Interviewer: How does a small helical binder grip a patch of leucine, valine and tryptophan while accommodating the charged side chains around it? That is the problem posed by this Streptomyces HNH endonuclease signature motif containing protein.

The target: MTTTRLTLLERLMQKTDRSGKCWLWTASLTSRGYGKVRVNGRYCMAHRVAYELLVGPVPEGLELDHLCRVRHCINPAHLEAVTHHENVLRGASHVAVLAQQTECLRGHPFDEANTFINSFGSRVCRTCKRERNRKYMAAKRAAARRDGAQ

The starting 91-residue minibinder: QAEEKLEKQFRKMFAKFTELFGKYFDLKETGKDKKAREKNKKEILSLAKKFRKALKKSGLTDEELAEIAKSGGFSALIQYMENLEKILKNQ

Backbone model:
């Protein structure tokens, strides 16, 4: 690793909070919550710069996915290079984090009586499922499918 | 099954490297605990040596390792380990 790359790495590490397992970027963020850093007059994604310094180039056609779900984490151990298709599918799976809420998106409670667990392990609002089933005049209960498994 | 076990081993070693590397910068920022810095340096170098030994024992090519890791990054991981070792030896 050249002196210039070591200096850049030190700059990144100085701008991270490492008190937990994540390496949380403490400087500027993009509007989408990703850390950004200026390298040779250009803004770059901090997590990508950290990955390329500590792991290596991101392979052609792959994107970096945050395994920890924290967008401003730059710890390369929390990143995985995946295809765009896989990244999109994992993003859809991460909507299941919203299932930790006490209510569905329409305000129905996720209590024991109103919660059904589908075949992917996600909570499904029974009230919403009944309404969808009625609208389609469809057969029996079916869990909403999410194509987020790999 | 052997491939899954090997991937888990390498991911665990990489996670440990990032932990020790983060500690390297924490200790550098405080600047005062010479013994802790030397212990951290020794741990990183020892782990790099174990990692190289595990790779040699596996007999796997970079292409085979990339398939097992499903990341395309094992050759880059090897380079990361070598670069880190050079940095620590040149202090």
């Amino acid at each position: 690793m050249t002196t210039t790359r070591l200096t850049l790495l030190e700059r990144l590490m100085q701008k991270t909070d490492r008190s937990g397992k994540c390496w949380l970027w403490t400087a500027s963020l993009t509007s989408r919550g990703y850390g950004k850093v200026r390298v040779n007059g250009r803004y770059c994604m901090a997590h990508r710069v950290a990955y390329e310094l500590l792991v290596g180039p991101v392979p052609e056609g792959l994107e970096l996915d945050h395994l920890c779900r924290v967008r401003h984490c730059i710890n390369p151990a929390h990143l995985e290079a995946v295809t765009h298709h896989e990244n999109v599918l994992r993003g859809a799976s991460h909507v299941a984090v919203l299932a930790q809420q006490t209510e569905c998106l329409r305000g129905h409670p996720f209590d024991e009586a109103n919660t059904f667990i589908n075949s992917f392990g996600s909570r499904v609002c029974r009230t919403c499922k009944r309404e969808r089933n009625r609208k389609y005049m469809a057969a029996k209960r079916a869990a909403a499918r999410r194509d987020g498994a790999q | 099954q052997a491939e899954e076990k090997l991937e888990k081993q390498f991911r665990k070693m990489f996670a440990k490297f990032t932990e020790l590397f983060g500690k390297y910068f924490d200790l550098k920022e405080t600047g005062k605990d010479k013994k802790a810095r030397e212990k951290n340096k020794k741990e990183i170098l020892s782990l790099a040596k174990k990692f190289r030994k595990a790779l040699k024992k596996s007999g796997l090519t970079d292409e085979e390792l990339a398939e097992i890791a499903k990341s395309g990054g094992f050759s880059a991981l090897i380079q990361y380990m070598e670069n880190l070792e050079k940095i620590l030896k040149n202090q």

Designer: All structures and outcomes here are computed, and none has been checked by experiment. On binder helix 1, Phe14, Thr18, Phe21 and Phe25 cover mostly nonpolar surface, while Asp26 and Lys28 form salt bridges. Helix 4 contributes Tyr80 and Ile87.

Interviewer: True or false: p.Thr18Asn + p.Asp26Trp would cost the binder some predicted binding.

Designer: True, predicted binding is lost. Binder Thr18 originally rests against target Trp23 and Ala77, and binder Asp26 pairs with target Arg18. The mutant cannot be placed reliably. Losing either threonine's methyl group or the negative charge could be responsible.

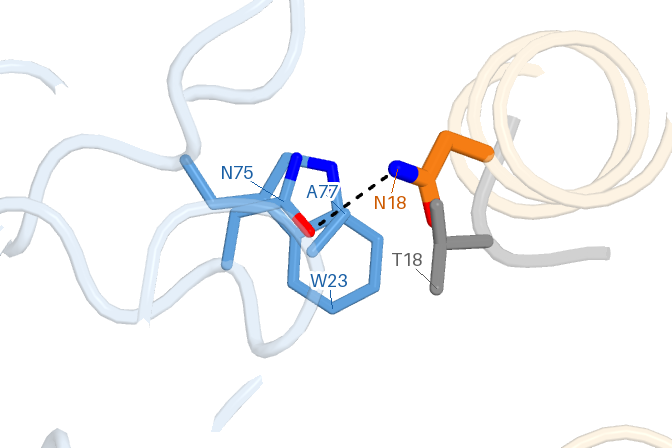
Binder p.Thr18Asn, old side chain gray and new orange, with target Trp23, Asn75 and Ala77 in blue. The close-ups each come from a single predicted structure, whose polar contacts are dashed; a bond that most other predictions lack is treated as absent in the text.

Interviewer: True or false: p.Phe25Leu makes a weaker binder in the predictions.

Designer: False; predicted binding barely shifts, and the starting design stays. Phenylalanine spans target Leu9, Glu10 and Met13, whereas the smaller leucine keeps only Met13. The binder also repositions, which may compensate.

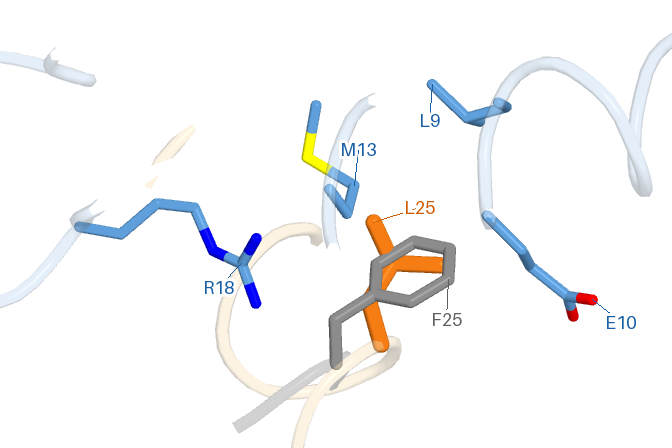
Binder p.Phe25Leu with target Leu9, Glu10, Met13 and Arg18.

Interviewer: Is predicted binding enhanced by p.Lys23Glu?

Designer: Yes, enhanced, and this becomes the best design so far. Neither residue at this helix 1 position touches the target steadily, so direct contacts don't explain it. The charge reversal might act through the accompanying shift in pose.

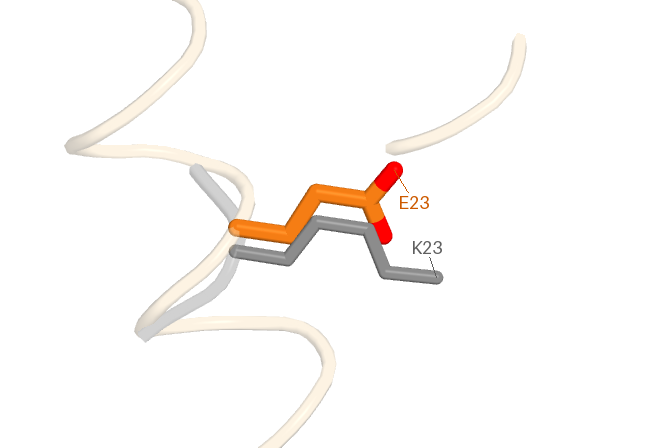
Binder p.Lys23Glu, with no target residue close enough to draw.

Interviewer: True or false: p.Arg11His + p.Phe14Val would cost some modelled binding.

Designer: True, a great deal. Binder Arg11 has a salt bridge to target Glu80 that the shorter, mostly neutral histidine loses. Binder Phe14 covers target Pro76 and Ala77, but valine only grazes Ala77. Both losses plausibly matter, though their shares are unknown.

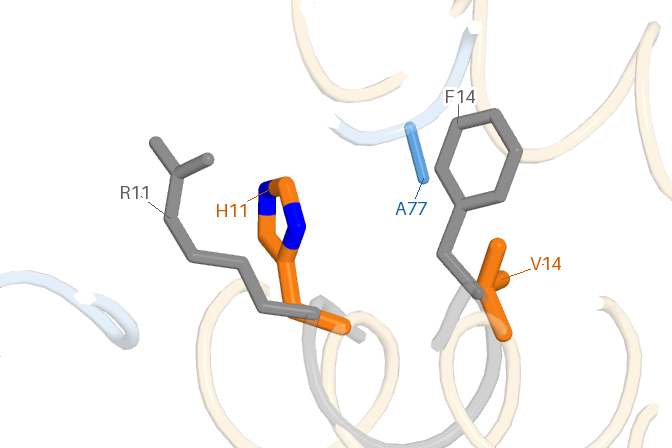
Binder p.Arg11His + p.Phe14Val with target Ala77, the old binder overlaid on the new pose.

Interviewer: True or false: p.Lys28Asn + p.Tyr80Val weakens predicted binding.

Designer: True, it becomes far weaker. Binder position 28 loses its salt bridge to target Glu10. Valine at 80 still meets target Leu54 and Val55 but, unlike tyrosine, misses Pro76. The binder shifts and picks up packing elsewhere, apparently too little to compensate.

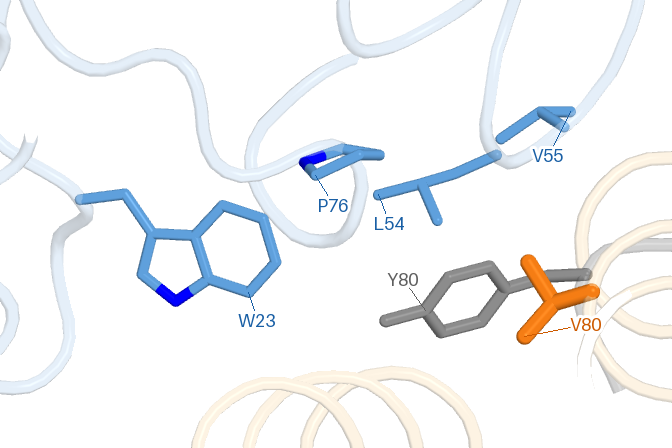
Binder p.Tyr80Val with target Trp23, Leu54, Val55 and Pro76.

Interviewer: Does p.Lys12Glu enhance computed binding?

Designer: No, it is diminished. Neither side chain has a lasting target contact, leaving the cause unclear. The same charge reversal helps at binder position 23, so adding negative charge is no general recipe.

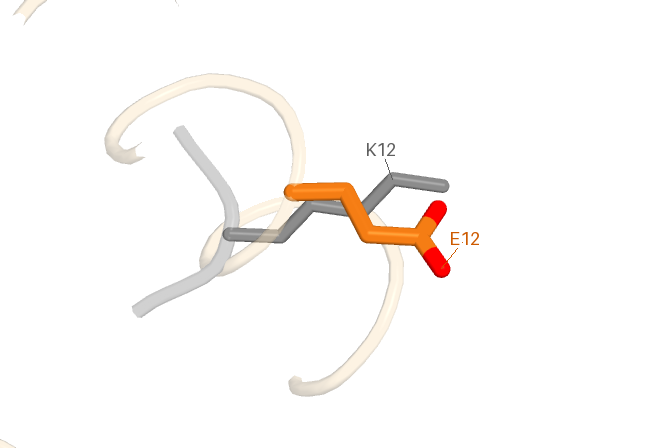
Binder p.Lys12Glu, with no target residue near enough to show.

Interviewer: True or false: p.Gly73Ala would sacrifice some predicted binding.

Designer: False; predicted binding gains greatly, and the substitution is carried forward. Neither residue holds a target contact, but the pose adjusts and binder Asn83 now meets target Leu54. Alanine favors helices more than glycine does, so it may steady helix 4.

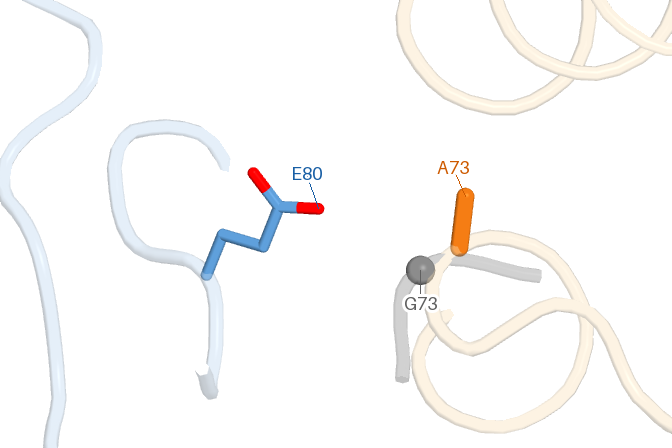
Binder p.Gly73Ala with target Glu80.

Interviewer: True or false: p.Arg11Phe + p.Gln79Asp gives a weaker modelled binder.

Designer: True, much weaker, with no dependable pose. Beforehand, binder Arg11 lies against target Leu67 and pairs with Glu80, while binder Gln79 rests on target Val55. Phenylalanine cannot form a salt bridge, and aspartate would bring charge to nonpolar surface; either could hurt.

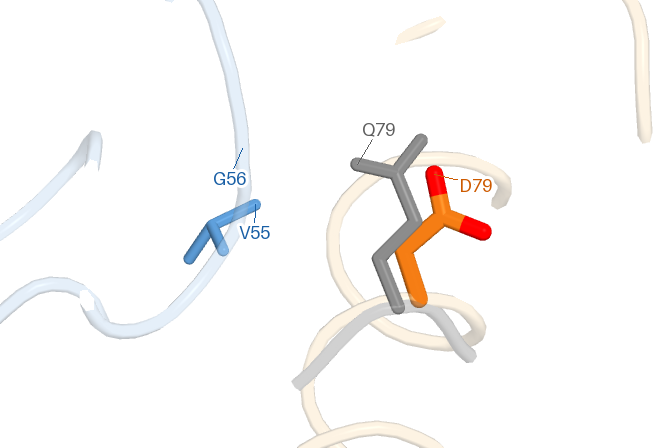
Binder p.Gln79Asp with target Val55 and Gly56, the mutant overlaid on the earlier pose.

Interviewer: Is expected binding enhanced by p.Arg11Leu + p.Asp26Lys?

Designer: No, sharply diminished, and the mutant's placement is uncertain. The substitutions remove the partners of target Glu80 and Arg18. In the old pose, lysine would also face that positive arginine, probably adding repulsion.

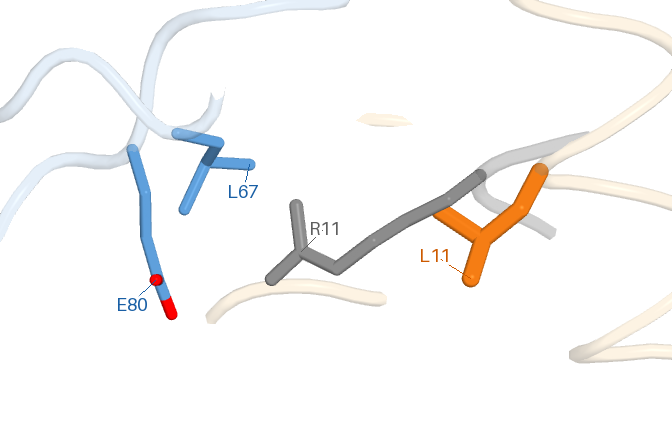
Binder p.Arg11Leu with target Leu67 and Glu80, the mutant overlaid on the earlier pose.

Interviewer: True or false: p.Arg11Met + p.Gln91Glu would cost predicted binding.

Designer: True, the predicted loss is large. Methionine gives up arginine's hold on target Leu67 and Glu80, merely brushing Ala77 and Ser119. The binder's last residue loses its faint touch on target Leu6. In the shifted pose, binder Glu4 and Glu7 pair with target Arg126 and Lys129, respectively, without rescuing the mutant.

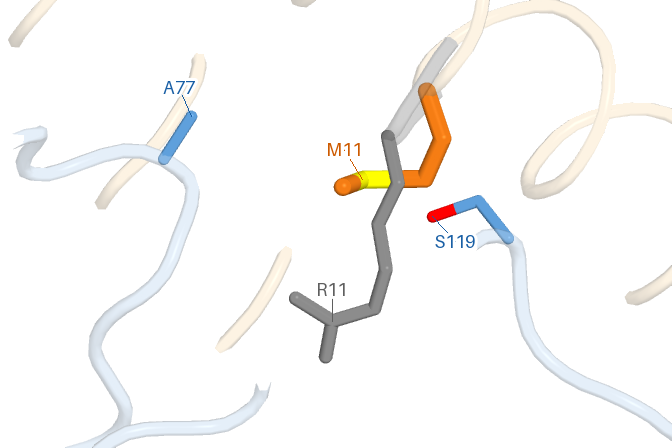
Binder p.Arg11Met with target Ala77 and Ser119, the old binder overlaid on the new pose.

Interviewer: True or false: p.Gly22Ser + p.Ala73Val makes computed binding weaker.

Designer: False, it becomes stronger, and both substitutions join the best design so far. Binder Gly22 hardly reaches target Arg18 and Trp23; serine hydrogen-bonds to the first and nestles against the second, although binder Thr18 leaves target Ala77. Binder Val73 makes no steady contact. Serine offers the visible explanation, but neither substitution is tested alone.

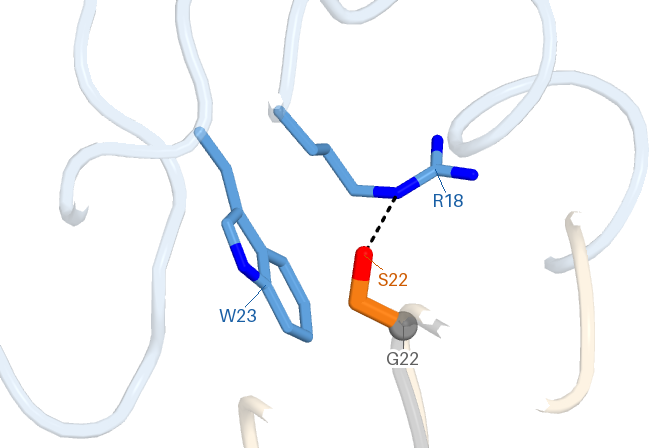
Binder p.Gly22Ser with target Arg18 and Trp23, the old binder overlaid on the new pose.

Interviewer: Does p.Ala76Gly + p.Gln79Gly enhance modelled binding?

Designer: No, it is greatly diminished. Binder position 76 still skims target Tyr51 and Val55, but position 79 loses its firm contact with Val55. As the pose moves, binder Phe25 leaves target Leu9 and binder Tyr80 leaves target Pro76. Two glycines may also loosen helix 4.

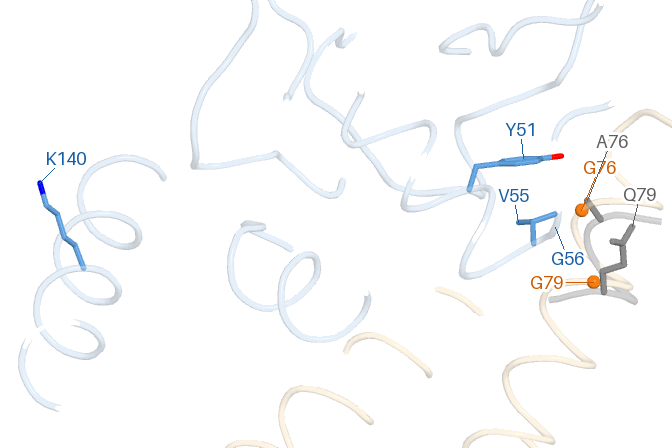
Binder p.Ala76Gly + p.Gln79Gly with target Tyr51, Val55, Gly56 and Lys140.

Interviewer: True or false: p.Ile78Val + p.Tyr80Phe would forfeit some predicted binding.

Designer: False; it is retained at about the same level, and neither substitution is kept. Binder position 78 stays off the target. Phenylalanine, lacking tyrosine's hydroxyl, keeps target Leu54 but loses Val55 and Pro76. Other contacts come and go, and binder Phe21's new packing against target Met13 and Trp23 may offset the losses.

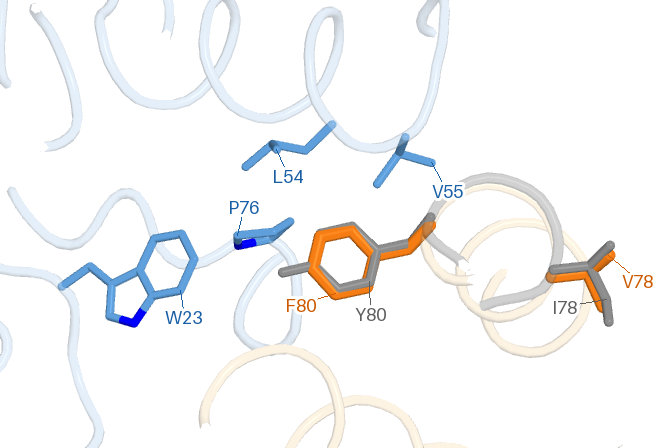
Binder p.Ile78Val + p.Tyr80Phe with target Trp23, Leu54, Val55 and Pro76.

Interviewer: True or false: p.Phe25Leu, now on the best design so far, weakens predicted binding.

Designer: True, it becomes weaker. Leucine touches target Met13 and Arg18 but gives up Leu9 and Glu10. Binder Ser22 gains a backbone hydrogen bond with target Arg18, while binder Tyr80 loses target Pro76. A substitution tolerated earlier hurts here, perhaps because this pose depends more on the ring's reach.

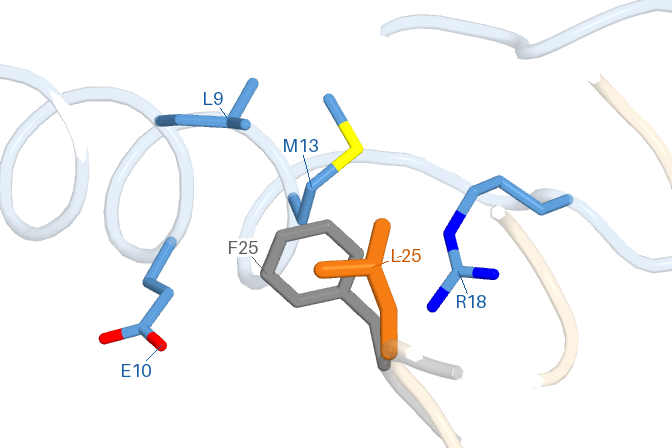
Binder p.Phe25Leu with target Leu9, Glu10, Met13 and Arg18.

Interviewer: Is computed binding enhanced by p.Glu4Arg + p.Tyr80Ala?

Designer: No, heavily diminished. Binder position 4 has no steady partner either way. At 80, alanine keeps target Val55 but loses Leu54 and Pro76, and binder Gln79 slips off target Val55. The missing ring is the likelier cause, though the charge reversal may contribute.

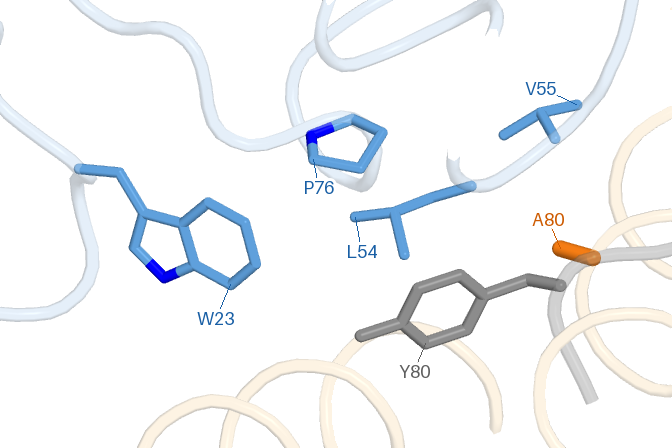
Binder p.Tyr80Ala with target Trp23, Leu54, Val55 and Pro76.

Interviewer: True or false: p.Ala76Gly + p.Tyr80Phe would cost some modelled binding.

Designer: True, modelled binding is lost. Glycine keeps alanine's light contacts, and phenylalanine again holds only target Leu54. Despite some new packing elsewhere, binder Phe21 and Phe25 both leave target Leu9. Since p.Tyr80Phe is tolerated alongside p.Ile78Val, glycine's flexibility is a reasonable suspect.

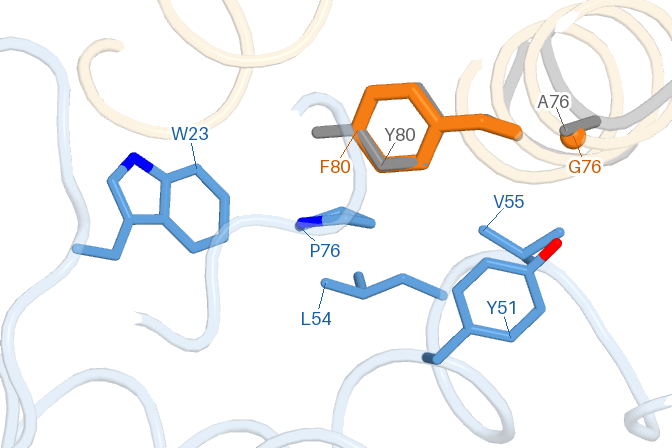
Binder p.Ala76Gly + p.Tyr80Phe with target Trp23, Tyr51, Leu54, Val55 and Pro76.

Interviewer: Which design comes out best overall?

Designer: The one carrying p.Gly22Ser + p.Lys23Glu + p.Gly73Val relative to the start. Its predicted binding is far better, and its interface is confidently modelled.

Its sequence: QAEEKLEKQFRKMFAKFTELFSEYFDLKETGKDKKAREKNKKEILSLAKKFRKALKKSGLTDEELAEIAKSGVFSALIQYMENLEKILKNQ

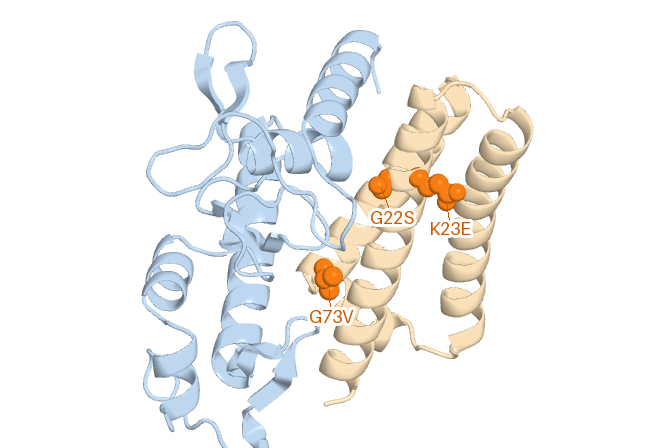
The final complex, target pale blue and binder pale orange, with side chains that differ from the start as orange spheres.

Interviewer: So what does this target want from a binder?

Designer: The predictions favor broad aromatic side chains over its nonpolar surface: binder Phe14 on target Pro76 and Ala77, binder Phe21 and Phe25 around target Leu9, and a ring at binder position 80 against target Leu54. Beside that ring, binder Gln79 covers target Val55, and binder Asn83 hydrogen-bonds to the target backbone.

Around this core, they favor matched polar partners: binder Arg11 with target Glu80, binder Lys28 with target Glu10, and binder Asp26 and the small Ser22 with target Arg18. Much of that evidence comes from paired substitutions, but every mutant lacking Arg11 fares far worse. Away from direct contact, they prefer glutamate at binder position 23, lysine at 12, and alanine or valine at 73. They argue against breaking the salt bridges, trading interface rings for small side chains, and putting glycine in helix 4.